The binder covers a patch on a Planctomycetota protein-tyrosine-phosphatase where an exposed loop lies beside a helix. The loop offers a proline, a leucine, an isoleucine and an aspartate, and the helix adds a second aspartate and a threonine.

Target sequence: MSTERTSVLFVCLGNICRSPMARWVMIDLARDRGVLQRLDIDSCGTGDWHSGEPADPRSATCAARNGLKTDHVARQFARDDGERFEYILVMDRSNQRDVLAMGAPKHKVRLLRSFDPLLIDAHERELEVPDPYYGGEQGFEQMYQMIRRACNGLLDTLPLR

Starting binder: PGLSEEEVEELFYRIALEESGDEERARELASRYGKKMFRLFEHAPREILERNIRLVAADRLSR

Predicted complex (target, then binder):
């Protein structure tokens, strides 16, 4: 009997566009690999103004078009998340700065796209998932593709049994 | 996979050579990316490291 799970928290600003997509993608990829039972996967935002809300319908539509389940209730990063999660994966450098200020242990906080193997030589500013909130449909599809590739790389590196 | 940095670099070279048929180009890519691949996939199974080396090599050869 194994009771250990690897715990991963995805973080963006509002927890309605980027980090819900990352959670949905990660769950789907982990299920396809047969390792979902080895993972504890959640998402949150650095801000609180969407707490209790479902995902942005544009993210949900993009996810559904790509075959993903889209259940979600937005929430803000809580102080105990720093202890509860082993990996705190942020979408951009503003998210990184904010979760650190909110008490996340520095060694747990990584830009999500640092796990994308095709970005192995990229500068830090190239490791962001831009906020699609004010963009068009193409921005949401680009967000999905960036997140999916990084989540595949993440799964390749996690110490799963 | 328990490989040394040098062993990962050599693995990169062999995969890139297989993909390109170009010894000089394969050596260049292995020299440039081998250390980074070692660091990123140090704890990954061998087959996962190889898949990712092939992914990176194929991408860089297409440029």
């Amino acid at each position: 009997m194994s009771t250990e799970r690897t715990s991963v928290l995805f973080v963006c600003l509002g927890n309605i566009c980027r980090s819900p997509m990352a959670r949905w993608v990660m769950i789907d990829l982990a299920r396809d690999r047969g390792v979902l039972q080895r993972l504890d996967i959640d998402s949150c935002g650095t801000g609180d103004w969407h707490s209790g809300e479902p995902a942005d319908p544009r993210s949900a539509t993009c996810a559904a078009r790509n075959g993903l389940k889209t259940d979600h209730v937005a929430r803000q990063f809580a102080r105990d998340d720093g202890e509860r999660f082993e990996y705190i994966l942020v979408m951009d450098r503003s998210n990184q700065r904010d979760v650190l200020a909110m008490g996340a242990p520095k060694h747990k906080v990584r830009l999500l796209r640092s796990f994308d193997p095709l970005l192995i030589d990229a500068h830090e500013r190239e490791l962001e998932v831009p906020d699609p909130y004010y963009g068009g449909e193409q921005g949401f599809e680009q967000m999905y593709q960036m997140i999916r590739r990084a989540c595949n790389g993440l799964l390749d590196t996690l110490p799963l049994r | 996979p328990g490989l040394s940095e040098e062993e990962v670099e050599e693995l990169f070279y062999r995969i890139a050579l297989e993909e390109s048929g170009d010894e000089e180009r394969a050596r260049e890519l292995a020299s440039r990316y081998g250390k980074k691949m070692f660091r990123l996939f140090e704890h990954a199974p061998r087959e996962i490291l190889e898949r990712n080396i092939r992914l990176v090599a194929a991408d860089r050869l297409s440029r």

The 63-residue minibinder meets this patch with its second and third helices. All structures and binding changes here are computed, not measured in a laboratory. Each round edits the template, meaning the best design so far, and is compared with it. Edited positions always belong to the binder.

How does the L55F/A58R variant stack up against the starting template on binding?

Prediction: Ahead of it. In helix 3, L55 rests on target L118 alone, whereas F55 also reaches target P117 and R149. Position 58 makes no lasting contact as either residue. The broader ring plausibly covers more of the nonpolar loop, though the edits are not tested separately. Both enter the template.

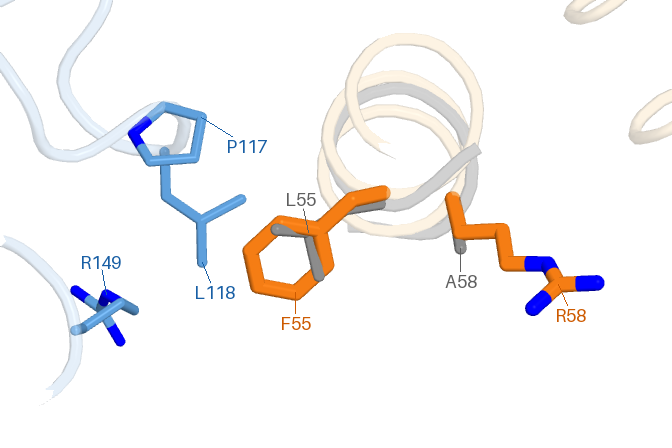
L55F/A58R near target P117, L118 and R149, with old side chains gray, new ones orange and target residues blue. Throughout, dashed lines are the polar contacts of just the one model drawn; only those that persist from model to model count as bonds in the text.

Is the K36I/F55N variant a poorer binder than the template?

Prediction: Yes, a much poorer one. In helix 2, I36 lies against target I120 as K36 does, but neighboring binder M37 loses that contact. N55 only grazes target L118 and gives up P117 and R149. A small polar amide is probably a poor cover for this surface. The template stays.

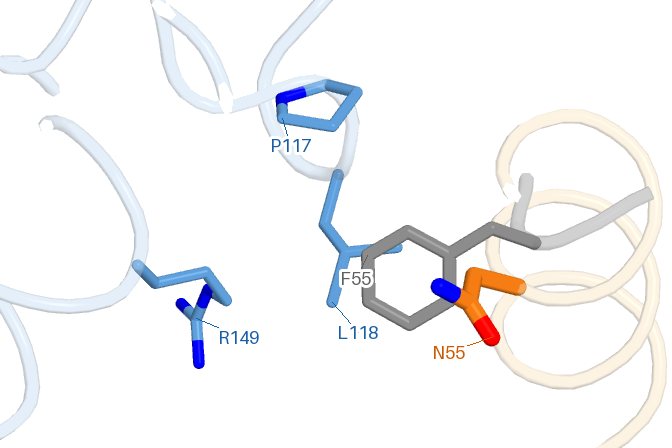
F55N beside target P117, L118 and R149.

If Y33N/R60N were the only difference from the template, would binding remain the same?

Prediction: No, it would fall sharply. Y33, in helix 2, lies against target I120 and D121 and hydrogen-bonds to D121, while N33 merely brushes I120. R60, in helix 3, forms a salt bridge with target D121 and a hydrogen bond to the L118 backbone, and N60 keeps neither. Binder K36 gains contact with D121, but the asparagines seem too short to hold the loop. Neither is kept.

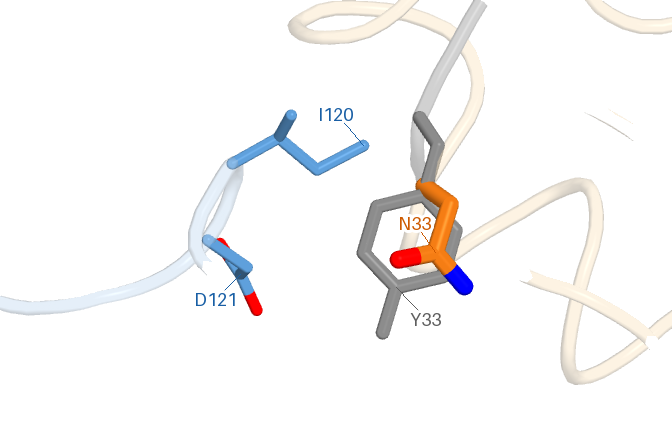
Y33N beside target I120 and D121.

Weaker or stronger: the binder with R32M/R60F?

Prediction: Much weaker. Position 32, in helix 2, has no stable contact here as arginine or methionine. F60 settles against target I120 and D121, but a phenyl ring cannot reproduce the arginine's salt bridge or backbone hydrogen bond. Removing two positive charges near an aspartate may also matter. The pair is discarded.

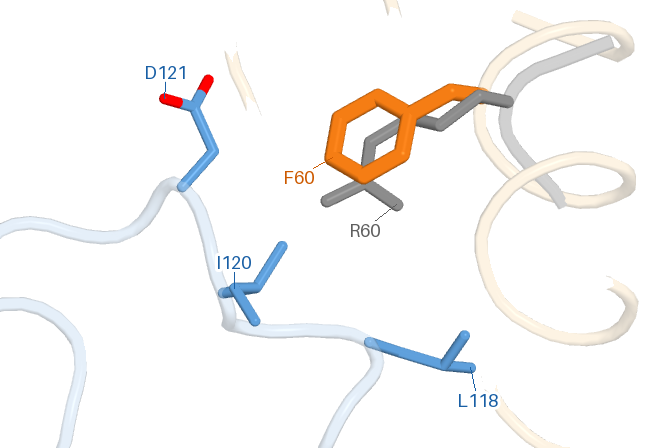
R60F with target L118, I120 and D121.

Is the K36F/R51G variant a weaker or stronger partner for the target?

Prediction: Far weaker, it appears. In the template, K36 touches target I120, and R51 in helix 3 pairs with target D156 despite lying near the target's positive R33. The variant cannot be placed reliably, so its contacts are unknown. Glycine cannot form that salt bridge and tends to loosen helices, which may contribute. The template is unchanged.

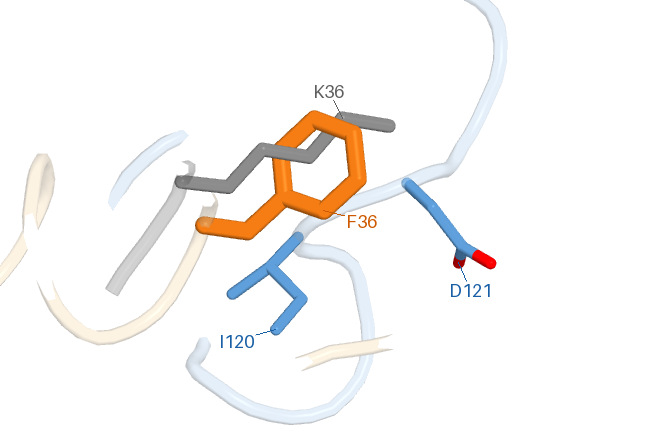
K36F with target I120 and D121.

How would you characterise the effect of R32W/N52S on binding?

Prediction: Strongly unfavourable. R32 has no persistent partner in this template, while N52 in helix 3 hydrogen-bonds to target D156. Serine may be too short for that bond, but the modelled placement is too uncertain to show what either new residue does. Both edits are dropped.

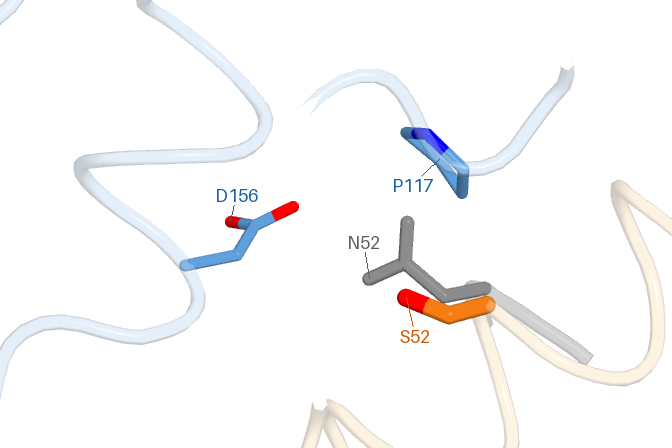
N52S with target P117 and D156.

How does the L40I/H43N variant compare with the template on binding?

Prediction: It falls behind. L40, in helix 2, sits on target T157, whereas I40 contacts target I120 instead. In the following binder loop, N43 loses the histidine's faint contacts with target T157, P159 and R161. Binder K36 gains a hydrogen bond to the target's I120 backbone, which apparently does not make up for the looser hold around T157. The template stands.

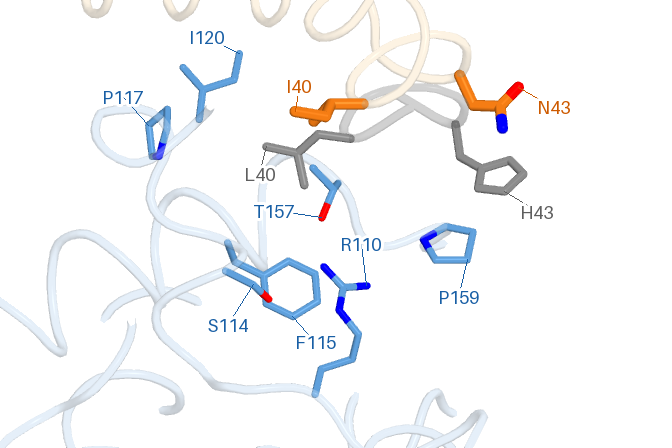
L40I/H43N among target R110, S114, F115, P117, I120, T157 and P159.

Is the V8G/A57V variant a poorer binder than the template?

Prediction: No, it is a better one. Neither position 8 in helix 1 nor position 57 in helix 3 keeps contact with the target, before or after. Elsewhere, binder L40 gains target I120, and binder Y33 loses its hydrogen bond to target D121. A subtle repositioning of the helices is possible, but the contacts do not explain the gain. Both edits join the template.

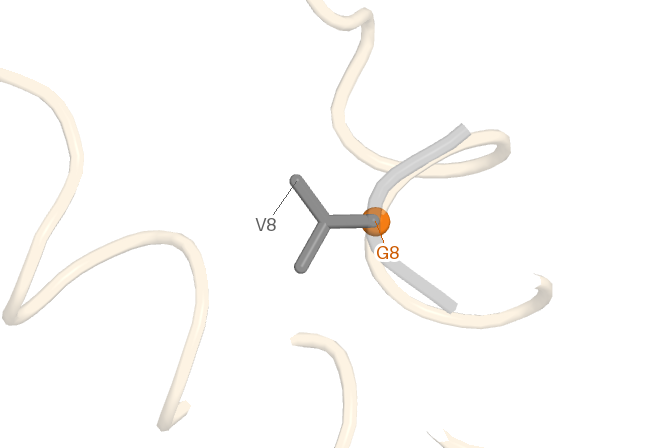
V8G, with no target residue near enough to be drawn.

With K36Q/D59E as the only difference from the template, would binding stay the same?

Prediction: No, it would decrease. K36 now touches target I120 and D121, and Q36 retains only I120. In helix 3, E59 leans on target L118 just as D59 does. Losing a positive charge beside the aspartate is a reasonable explanation, although the longer acid could contribute. Neither edit is carried forward.

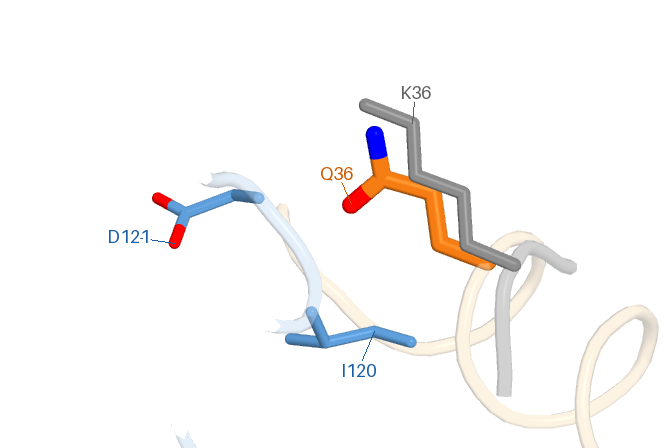
K36Q beside target I120 and D121.

Weaker or stronger: the binder carrying F55P/R60D?

Prediction: Weaker. P55 keeps only a slight touch on target L118, without the ring's contacts to P117 and R149, and D60 loses the hydrogen bond to the L118 backbone. Proline strains helices, and aspartate brings negative charge toward an acidic loop. Binder M37 and N52 pick up target P117, and V56 picks up L118, seemingly too little to compensate. The template remains.

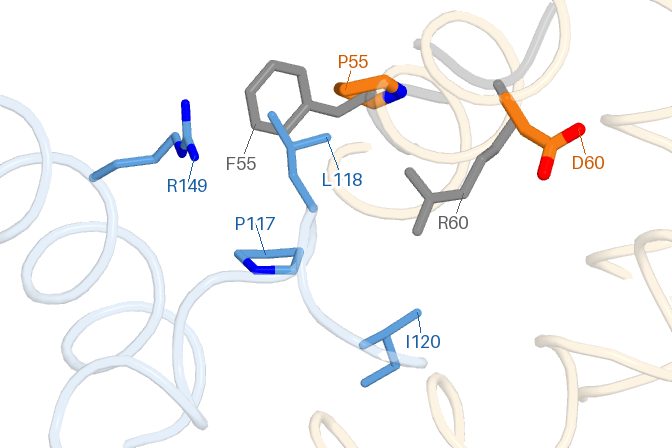
F55P/R60D with target P117, L118, I120 and R149.

Is the F41H/F55V variant a weaker or stronger partner for the target?

Prediction: Apparently neither. F41, in helix 2, spans target P117, D156 and T157, but H41 keeps only T157. V55 keeps only target L118, and binder L40 loses target I120. New contacts may offset this: binder H43 meets target P159, N52 meets P117, and R60 hydrogen-bonds to the I120 backbone. The two phenylalanines thus seem replaceable, at least together, but the template is retained.

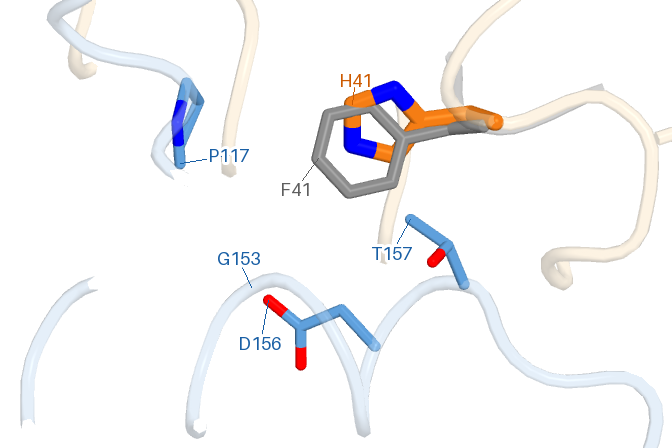
F41H with target P117, G153, D156 and T157.

How would you describe the effect of R32E/H43L on binding?

Prediction: Very unfavourable. R32 lightly touches target D121, and E32 puts a negative charge close to that same carboxylate. L43 adds only a glancing contact with target T157, where H43 has no steady one. Repulsion is the likeliest cause, though it is not isolated. Both edits are set aside.

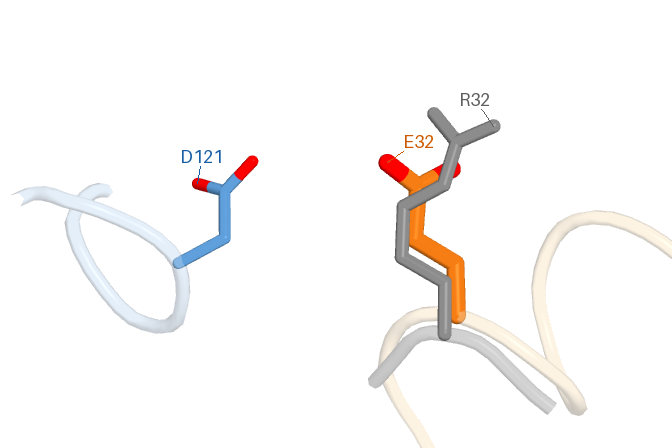
R32E beside target D121.

How does the L40I/A44G variant stack up against the template on binding?

Prediction: Far behind it. L40 now bridges target F115, I120 and T157, while I40 reaches only I120. In the binder loop, G44 loses alanine's light touch on target D156. Binder F41 loses target P117, although Y33 regains its hydrogen bond to D121. As in the earlier L40I variant, isoleucine's branching near the backbone seems to fit less well, and glycine may add unhelpful flexibility. The template holds.

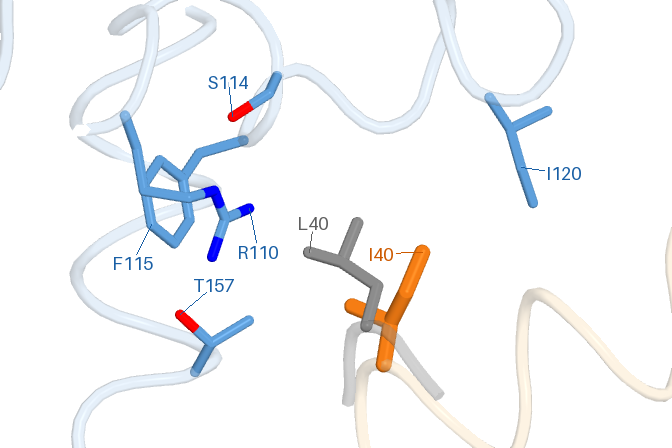
L40I among target R110, S114, F115, I120 and T157.

Is the L40A/V56I variant a poorer binder than the template?

Prediction: Yes, by a wide margin. A40 loses target F115 and scarcely reaches I120 and T157. In helix 3, I56 trades valine's contact with target P117 for L118 and I120, and binder F41 also loses P117. Alanine probably leaves the leucine's space unfilled, while the larger residue at 56 may shift the packing. Neither is adopted.

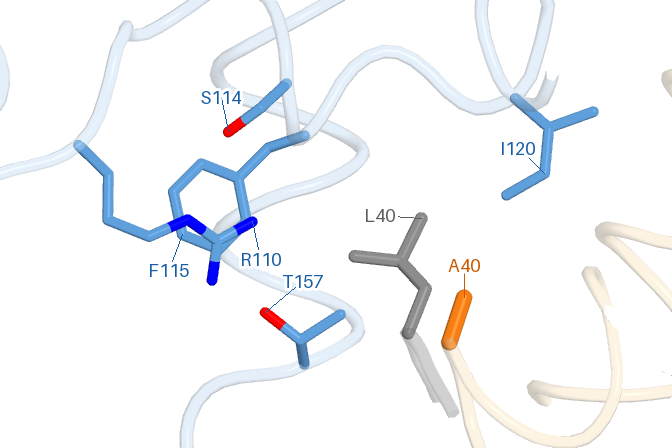
L40A among target R110, S114, F115, I120 and T157.

If Y33L were the only difference from the template, would binding remain the same?

Prediction: No, it would increase. Y33 lies against target I120 and D121, and L33 against D121 alone. This single edit shows that the ring and hydroxyl are dispensable in the model, although the contacts do not explain the improvement. Leucine may sit more comfortably while keeping nonpolar bulk that asparagine lacks. Y33L enters the template.

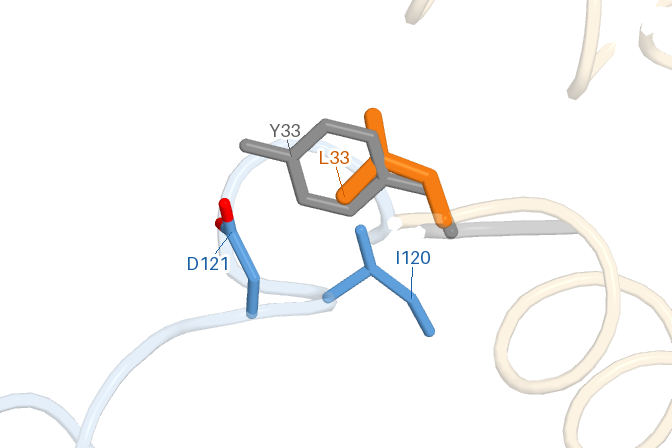
Y33L beside target I120 and D121.

Weaker or stronger: the binder with R32Q/A44Q?

Prediction: Weaker. R32 forms a salt bridge with target D121 in this template, and Q32 has no lasting contact. Where A44 only skims target D156, Q44 presses against D156 and T157 and hydrogen-bonds to the backbone of T157 and L158. However, binder L40 loses target F115, and F41 loses P117. The lost charge pair and packing appear to outweigh the new bonds, and the template stays.

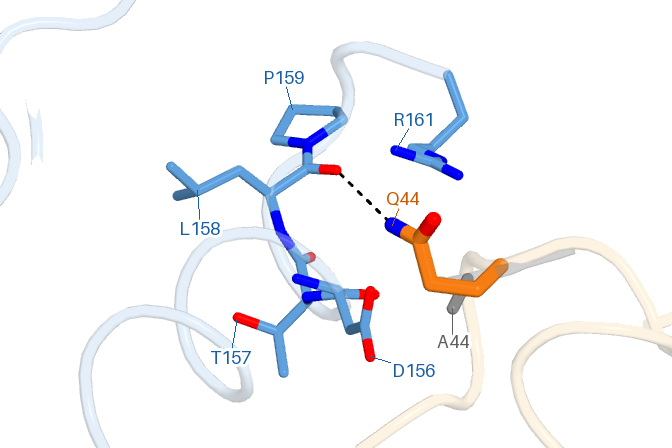
A44Q with target D156, T157, L158, P159 and R161.

The best design overall carries V8G/Y33L/L55F/A57V/A58R. It is predicted to bind far better than the starting binder, with a confidently modelled interface.

Final binder: PGLSEEEGEELFYRIALEESGDEERARELASRLGKKMFRLFEHAPREILERNIRFVVRDRLSR

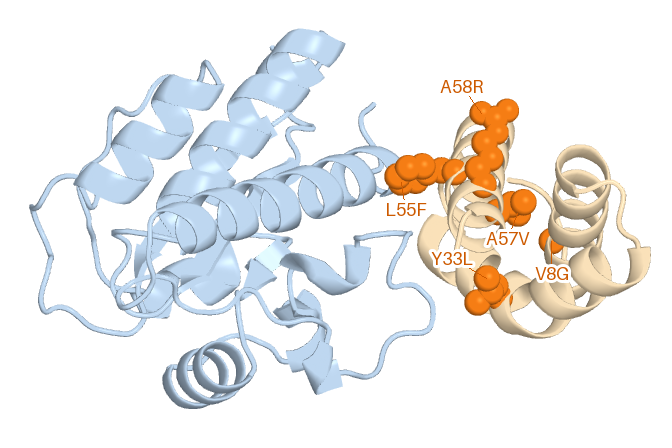
The final complex, with the target pale blue, the binder pale orange and side chains that differ from the start as orange spheres.

The predictions favor a nonpolar core flanked by partners for the target's two aspartates, though paired edits leave most individual contributions uncertain. Binder L40 spans target F115, I120 and T157, supported by M37 on I120 and by F41 and V56 on P117. At binder 55, phenylalanine covers target P117, L118 and R149, and valine is tolerated alongside H41. Leucine is preferred to tyrosine at binder 33.

Around target D121, the predictions favor long, positive side chains at binder 32, 36 and 60, with R60 also bonding to the target's L118 backbone. At target D156, they favor keeping the salt bridge from binder R51 and the hydrogen bond from N52. They argue against acidic or neutral replacements for those positive residues, isoleucine or alanine at binder 40, asparagine or proline at 55, and new polar contacts that come at the expense of the core packing.